# Mutating a minibinder against a Fur family transcriptional regulator

The target was a Fur family transcriptional regulator from Paenibacillus sp. IHBB 10380.

Target sequence: MITEHIEEIKRQLTAKGYKLTSQREATVRVLLENEENHLTTEEVYMLVKNTCPDIGIATVYRTLELLKELHVVEKVNFGDGVARFDLRFLNQPHFHHHLICTECGSVQEILEDWLMPMEKRVEHEFGFTVTDHRLDFQGVCKSCNDKAASNKDKCQAVS

Starting binder: SDDDDDEVRAIRALLEDFLPDILRAARKRGAFDEARIQIRVRTPNGQEVTLSVRVKLNDDDDDD

Here is the predicted structure of the unmutated complex.
């Protein structure tokens, strides 16, 4: 529930001496409503303006940087040179597991640790410590794949 | 294993062993046909090593 997540983020902010102001809440809500999307600063700003029309992009930027500093969000780059933001929940670690659509550019996060069995084997069999990991998949997301099937007349996929 | 190459090779083989299963899980979410895994490990000697493996599936056309 978005309301439950907002209350948790409010607790994290309060624990660090910050308040969840209305502008900060609006920013957090945009991130929560788009949690499967990795929004840029500009995309967050455009969406926040729907509820906070007087907000400036610099205020959104400072809010995102504050949330990053407090580990509420993570700043990610997928090699396209544009920074994007993920929510990081206190009770669910961020596994850096992503599904990247080559058609629309969307990035989905996998909220399970699909590498845990492998990491345990590495540690058990070799005595190594896994200190970081990343797992990315590339292909065509279900939405794009479904659209292509719907638009296709039989003979030709979208090229 | 005393040789870093032997240990690195074994870990890489283990990563390659895992990738087909997790790529299959990802394909439930879309037509995903490539997986990349990167891990950083610290050896017992304190060295850090980064391993990267890529698996690409050309095919799942056994049945359309």
């Amino acid at each position: 529930m978005i309301t439950e997540h907002i209350e948790e983020i409010k607790r994290q902010l309060t624990a660090k001496g910050y308040k969840l102001t209305s502008q900060r809440e609006a920013t957090v809500r945009v991130l929560l409503e788009n949690e499967e999307n990795h929004l840029t600063t500009e995309e967050v700003y455009m969406l926040v303006k729907n509820t906070c029309p007087d907000i400036g992009i610099a205020t959104v930027y400072r809010t995102l940087e504050l949330l990053k500093e407090l580990h509420v969000v993570e700043k990610v780059n997928f090699g396209d040179g544009v920074a994007r933001f993920d929510l990081r929940f206190l009770n669910q670690p961020h596994f850096h597991h992503h599904l990247i659509c080559t058609e629309c550019g969307s990035v989905q996060e996998i909220l399970e640790d699909w590498l845990m069995p492998m990491e345990k084997r590495v540690e058990h069999e070799f005595g190594f410590t896994v200190t970081d990991h990343r797992l990315d998949f590339q292909g065509v997301c279900k939405s794009c794949n479904d659209k292509a099937a719907s638009n296709k007349d039989k003979c030709q996929a979208v090229s | 294993s005393d040789d870093d190459d032997d240990e690195v090779r074994a870990i890489r083989a283990l990563l390659e062993d895992f990738l087909p299963d997790i790529l299959r899980a990802a394909r439930k979410r879309g037509a995903f046909d490539e997986a990349r895994i990167q891990i950083r490990v610290r050896t017992p000697n304190g060295q850090e090593v980064t391993l990267s493996v890529r698996v690409k599936l050309n095919d799942d056309d056994d049945d359309d």

All structures and binding outcomes here were predicted from modeled complexes, not measured.

## Round 1: F32Y + I37L

Carrying F32Y + I37L, the binder was predicted to attach more firmly, and this became the running best. In the binder's loop, Y32 kept the aromatic packing around target L99, F137 and C141, trading I100 for V140. On the first strand, L37 reached target L135 as well as L115. Binder R29 lost a backbone hydrogen bond to target K142. Better hydrophobic fit may explain the gain, though neither mutation was tested alone.

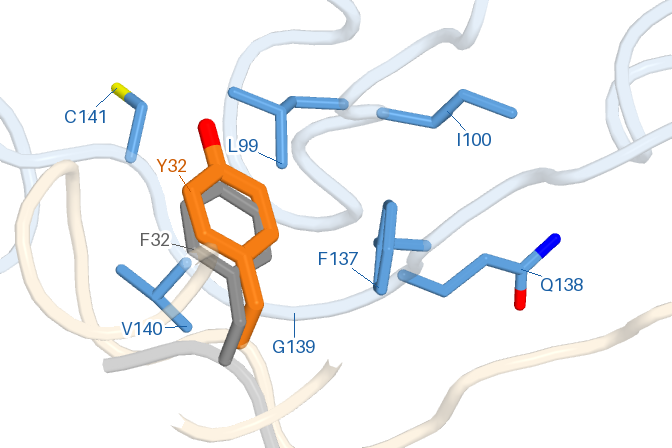
F32Y near target L99, F137 and C141, with the old side chain gray, the new one orange and target residues blue. Only one of the repeated predictions is pictured each time, with dashes for its possible hydrogen bonds; some don't hold up in repeat predictions, and the text doesn't count them.

## Round 2: R42A + E48Q

For the R42A + E48Q variant, predicted affinity held steady. A42 lost the arginine's packing on target T131 but kept the backbone hydrogen bond to T129, which needs no particular side chain. On the second strand, Q48 turned a marginal contact with T131 into a hydrogen bond. The running best stayed.

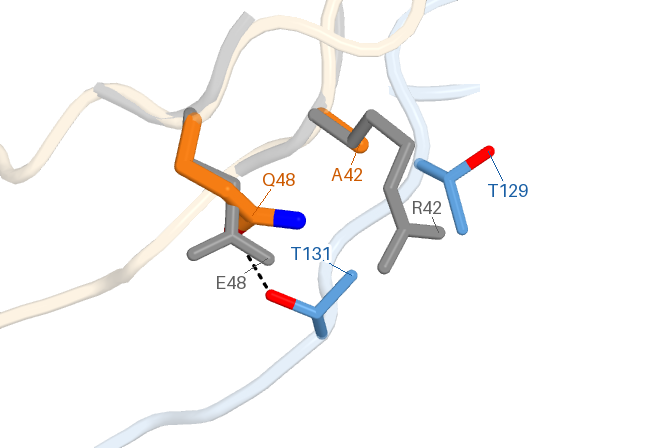
R42A + E48Q near target T129 and T131, with the old binder overlaid on the new pose.

## Round 3: A26Y + P44N

Against A26Y + P44N, the running best had the advantage in predicted binding. The helix residue Y26 retained target W114 and F137, added L99 and I110, and hydrogen-bonded to W114. In a loop, N44 touched target F128 as proline had. These richer contacts did not explain the decline.

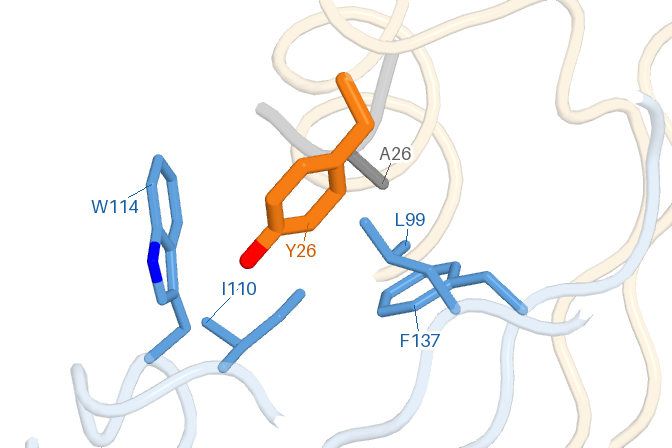
A26Y near target L99, I110, W114 and F137.

## Round 4: I22M + R29A

I22M + R29A was neutral for predicted binding and was not kept. M22 stayed against target W114 and F137 but lost L135, while the short A29 only grazed target L99. Neither weakened helix contact appeared essential.

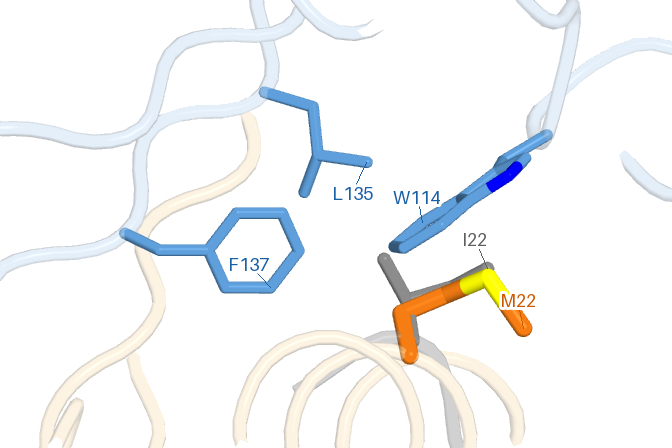
I22M near target W114, L135 and F137.

## Round 5: E7Q + Y32R

For this binder, E7Q + Y32R hindered predicted binding and was dropped. Early in the helix, Q7 kept target F128 but lost F126. R32 gave up most of the tyrosine's packing, keeping target V140 and forming a backbone hydrogen bond with Q138. Binder L23 and R29 also lost contacts. A flexible, charged side chain probably replaced the ring poorly, although E7Q may have contributed.

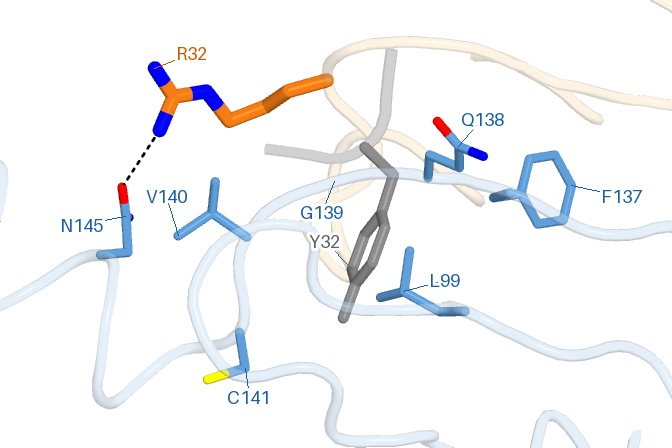
Y32R near target L99, F137, V140 and C141.

## Round 6: R40E + V41L

Carrying R40E + V41L, the binder was expected to attach about as firmly, so the running best stayed. E40 replaced a salt bridge to target D132 with a close pairing of like charges, yet its backbone hydrogen bonds to T131 and D132 survived. L41 covered target F128 and V130, as valine had. Strand pairing seemed to matter more here than charge.

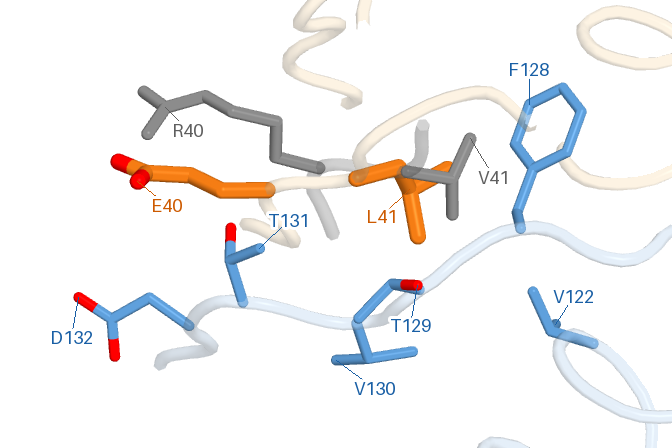
R40E + V41L near target F128, V130, T131 and D132.

## Round 7: R42N + E48K

For the R42N + E48K variant, computed affinity was essentially unchanged, and the pair was set aside. N42 kept its backbone bond to target T129 without packing on T131, and K48 made no stable target contact. As in round 2, the side chain at 42 looked replaceable.

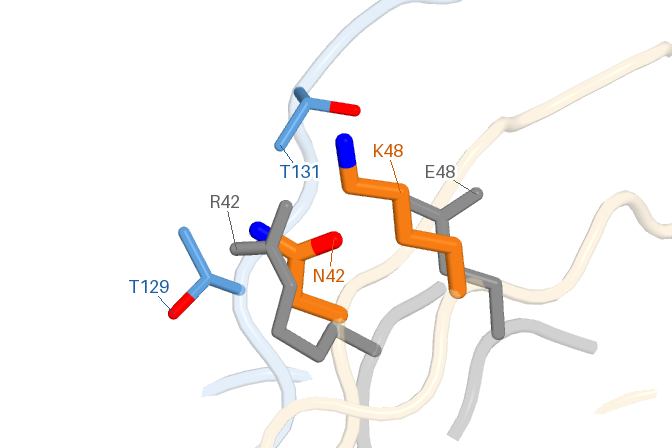
R42N + E48K near target T129 and T131.

## Round 8: D33H + T43Y

D33H + T43Y lost to the running best in predicted binding. At opposite ends of the first strand, H33 preserved the backbone bond to target Q138 and Y43 still lay against target F128. Binder E7 lost target F126, but the contacts offered no clear cause.

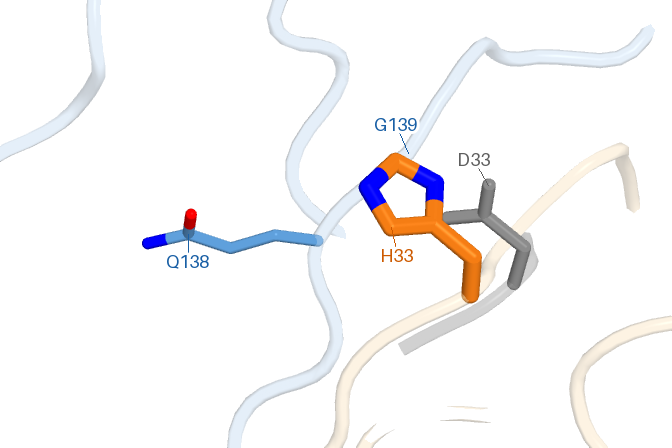
D33H near target Q138 and G139.

## Round 9: A35H + V41L

A35H + V41L was strongly unfavorable for predicted binding and was discarded. The complex could not be modeled reliably, leaving no new contacts to inspect. Because V41L had been tolerated in round 6, suspicion fell on H35: alanine had sat against target F137, where a ring might not fit.

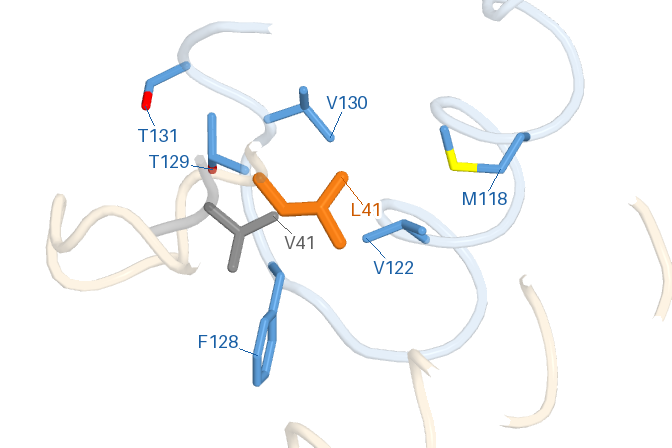
V41L near target F128 and V130, with the variant overlaid on the earlier design's pose.

## Round 10: I22Q + A25R

For this binder, I22Q + A25R helped predicted binding, giving a new running best. The polar Q22 kept only target F137, giving up W114 and L135. One helical turn along, R25 maintained packing on W114 and added a salt bridge to target E112. Arginine's long nonpolar stem and charged tip plausibly suited these neighbors, but the gain belonged to the pair.

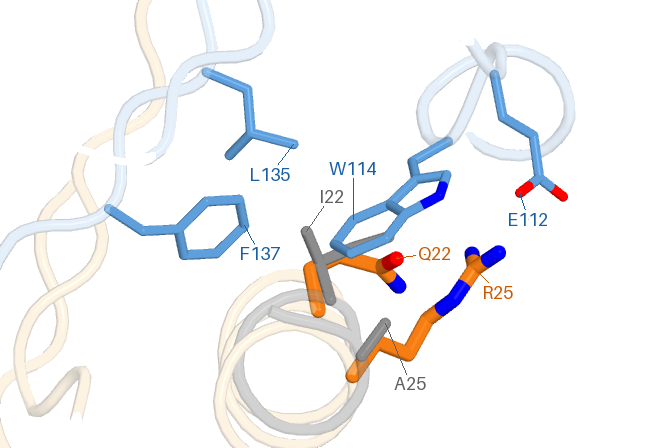
I22Q + A25R near target E112, W114, L135 and F137.

## Round 11: R25I + A35Y

Carrying R25I + A35Y, the binder was predicted to attach far less firmly, and the running best stayed. I25 touched target W114 but could not form the E112 salt bridge. Y35 lay against target F137, while binder Q22 shifted from F137 to W114. A second large decline with a ring at 35 suggested crowding, though the lost salt bridge could also have mattered.

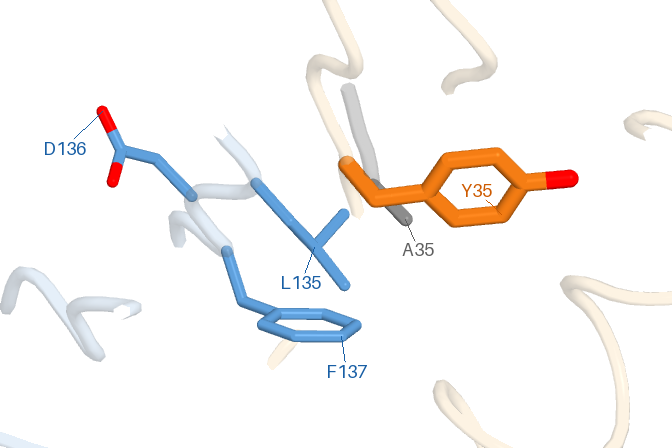
A35Y near target L135, D136 and F137.

## Round 12: Q22L + V41A

For the Q22L + V41A variant, modeled affinity stayed level, so neither was adopted. L22 regained target W114 and L135. The smaller A41 lost target V130 but held F128, which binder V49 now also touched. Either the changes offset each other or both positions were permissive.

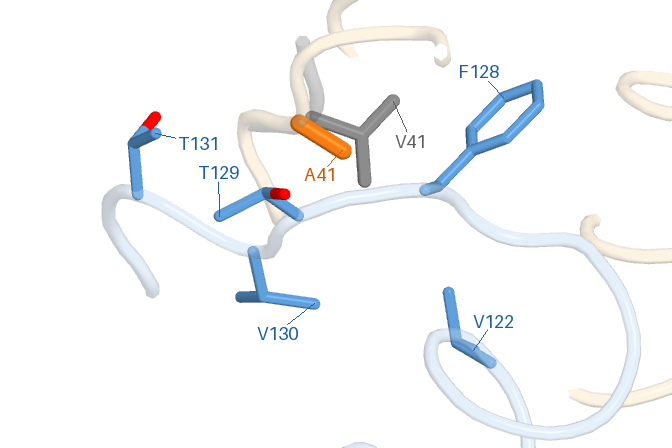
V41A near target F128 and V130.

## Round 13: G30L + R36D

Set against G30L + R36D, the running best held a large advantage in predicted binding. In the loop, L30 packed on target K142, which glycine had only brushed, and binder R29 lost target L99. D36 kept its backbone bond to target D136 but placed one acidic residue opposite another. Charge repulsion or the loss of glycine's backbone freedom could have been responsible.

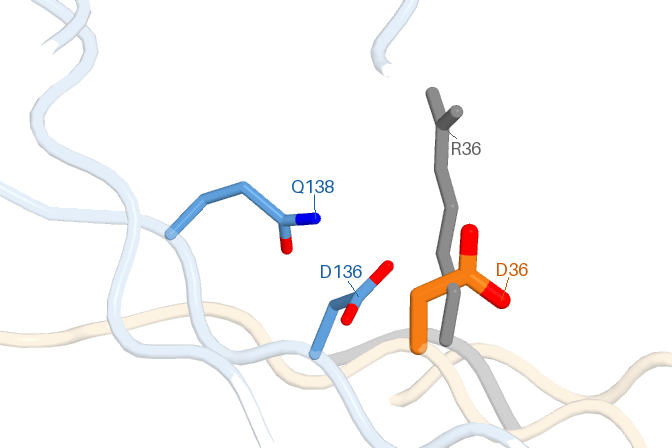
R36D near target D136 and Q138.

## Round 14: E34A + Q38E

E34A + Q38E was neutral for computed binding and was not carried forward. Both strand residues kept their backbone hydrogen bonds, A34 with target Q138 and E38 with target R134. No salt bridge to R134 appeared, consistent with these positions working mainly through the backbone.

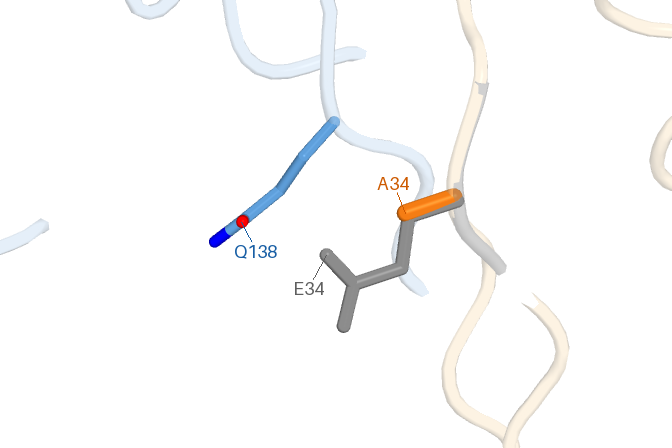
E34A near target Q138.

## Round 15: F18Y + E34A

For this binder, F18Y + E34A made little difference to predicted binding, leaving the running best in place. In the helix, Y18 preserved packing on target L115 and M118 and added a hydrogen bond to the W114 backbone. A34 again paired with target Q138, and binder R36 gained a salt bridge to target D136. New polar contacts may only repay the cost of shedding water.

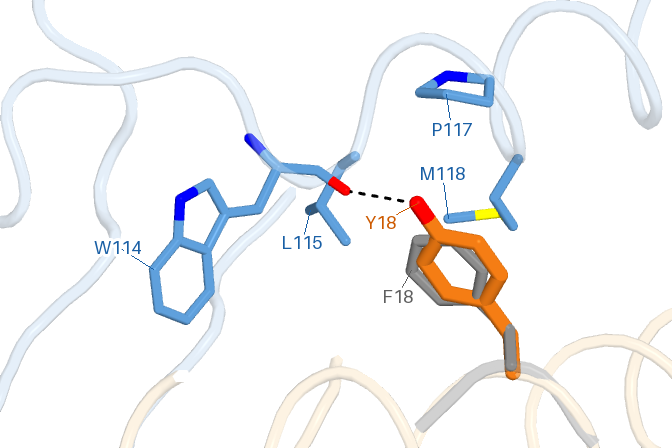
F18Y near target W114, L115 and M118.

## Round 16: L15Y + Q22I

Carrying L15Y + Q22I, the binder was expected to attach less firmly, and the pair was rejected. Y15 added target V122 to the leucine's contact with M118, while neighboring binder L14 traded target R121 for F126. I22 regained target W114. The bulky tyrosine may have disturbed how the helix sat, but reversing I22Q could also have cost something.

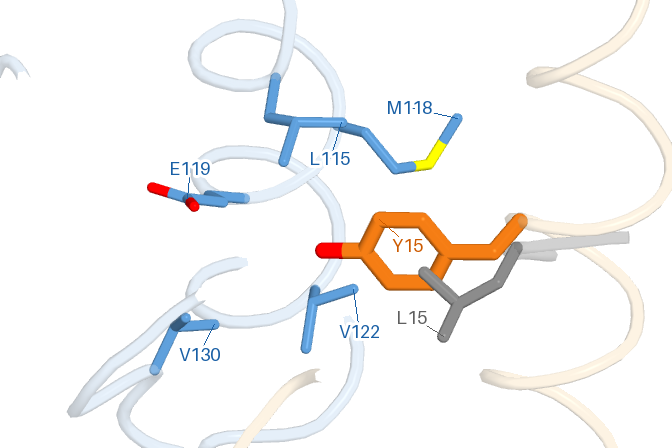
L15Y near target M118 and V122.

## Round 17: E7H + A10P

For the E7H + A10P variant, predicted affinity barely moved, and the running best stayed. H7 lost target F126 and scarcely reached F128, while P10 kept alanine's contact with F126. Proline usually disrupts helices, but may have been tolerated this near the helix's start.

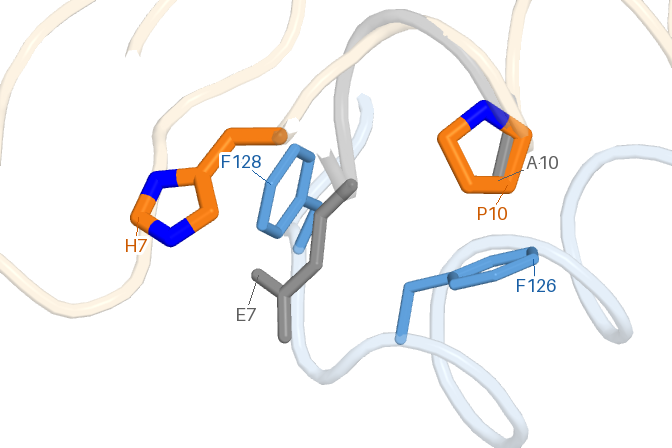
E7H + A10P near target F126 and F128.

## Round 18: E7R + R25K

E7R + R25K tied with the running best in predicted binding and did not replace it. R7 kept target F126 and F128 and added a hydrogen bond to the F126 backbone. K25 stayed on target W114 without the E112 salt bridge. Unless R7 compensated, that bridge was dispensable, a caution against crediting it for round 10.

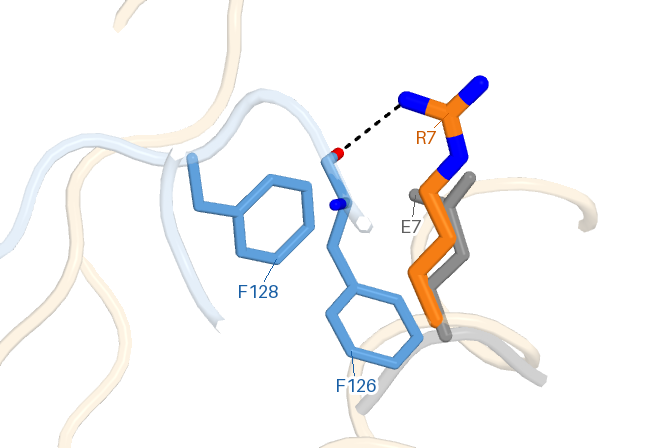
E7R near target F126 and F128.

## Round 19: A35I + L37F

A35I + L37F was unfavorable for predicted binding and was dropped. I35 still met target F137, and F37 added target M118 to L115 and L135. Binder I39 gained contacts too. The larger side chains may have overfilled the space beside the target strand, in keeping with the other enlargements at 35.

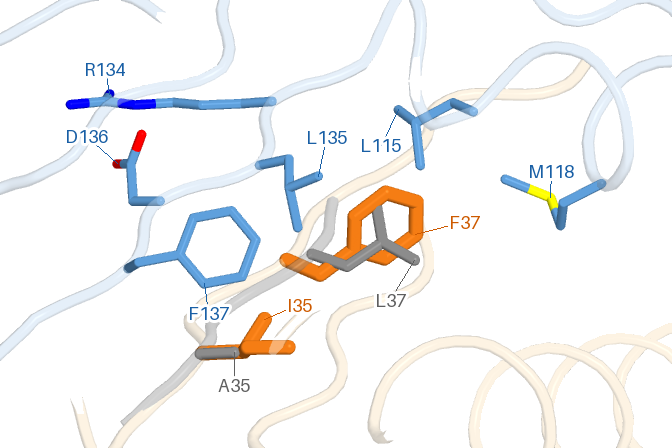
A35I + L37F near target L115, M118, L135 and F137.

## The best design and what the target wants

The overall best came from round 10 and carried I22Q + A25R + F32Y + I37L. It was predicted to bind far better than the start, with a confidently modeled interface.

Final binder: SDDDDDEVRAIRALLEDFLPDQLRRARKRGAYDEARLQIRVRTPNGQEVTLSVRVKLNDDDDDD

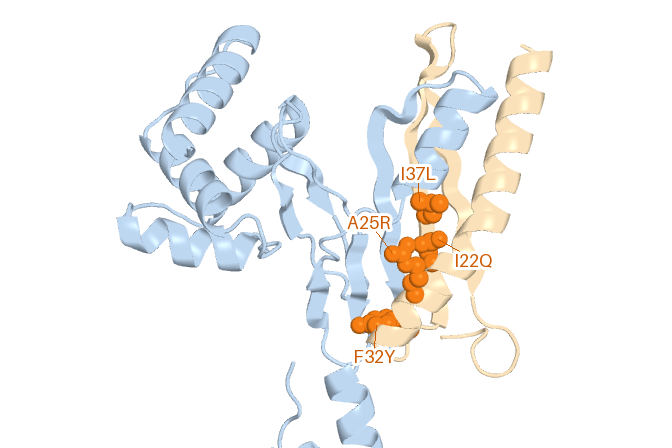
The final complex, with the target pale blue, the binder pale orange and side chains that differ from the start as orange spheres.

The predictions favored a binder strand pairing with target T129 to Q138 through backbone hydrogen bonds. Binder positions 34, 38, 40 and 42 tolerated different side chains, and 41 accepted small or medium aliphatic ones. The best design had an aromatic residue at 32 against target L99, F137 and C141, alanine at 35 against F137, and leucine at 37 against L115 and L135.

Alongside the strand, the binder helix laid hydrophobic I11, L14, L15 and F18 over the target surface running from L115 to F128. Farther along, the predictions favored a long, basic residue at 25 against target W114, paired with glutamine at 22, although leucine was also tolerated there.

The clearest thing to avoid was bulk at binder position 35, since all three enlargements came with weaker predicted binding. Arginine at 32, tyrosine at 15, 26 or 43, and G30L + R36D also appeared in poorer variants. Every mutation came with a partner, so these preferences remain inferences, but extra contacts alone did not ensure a better prediction.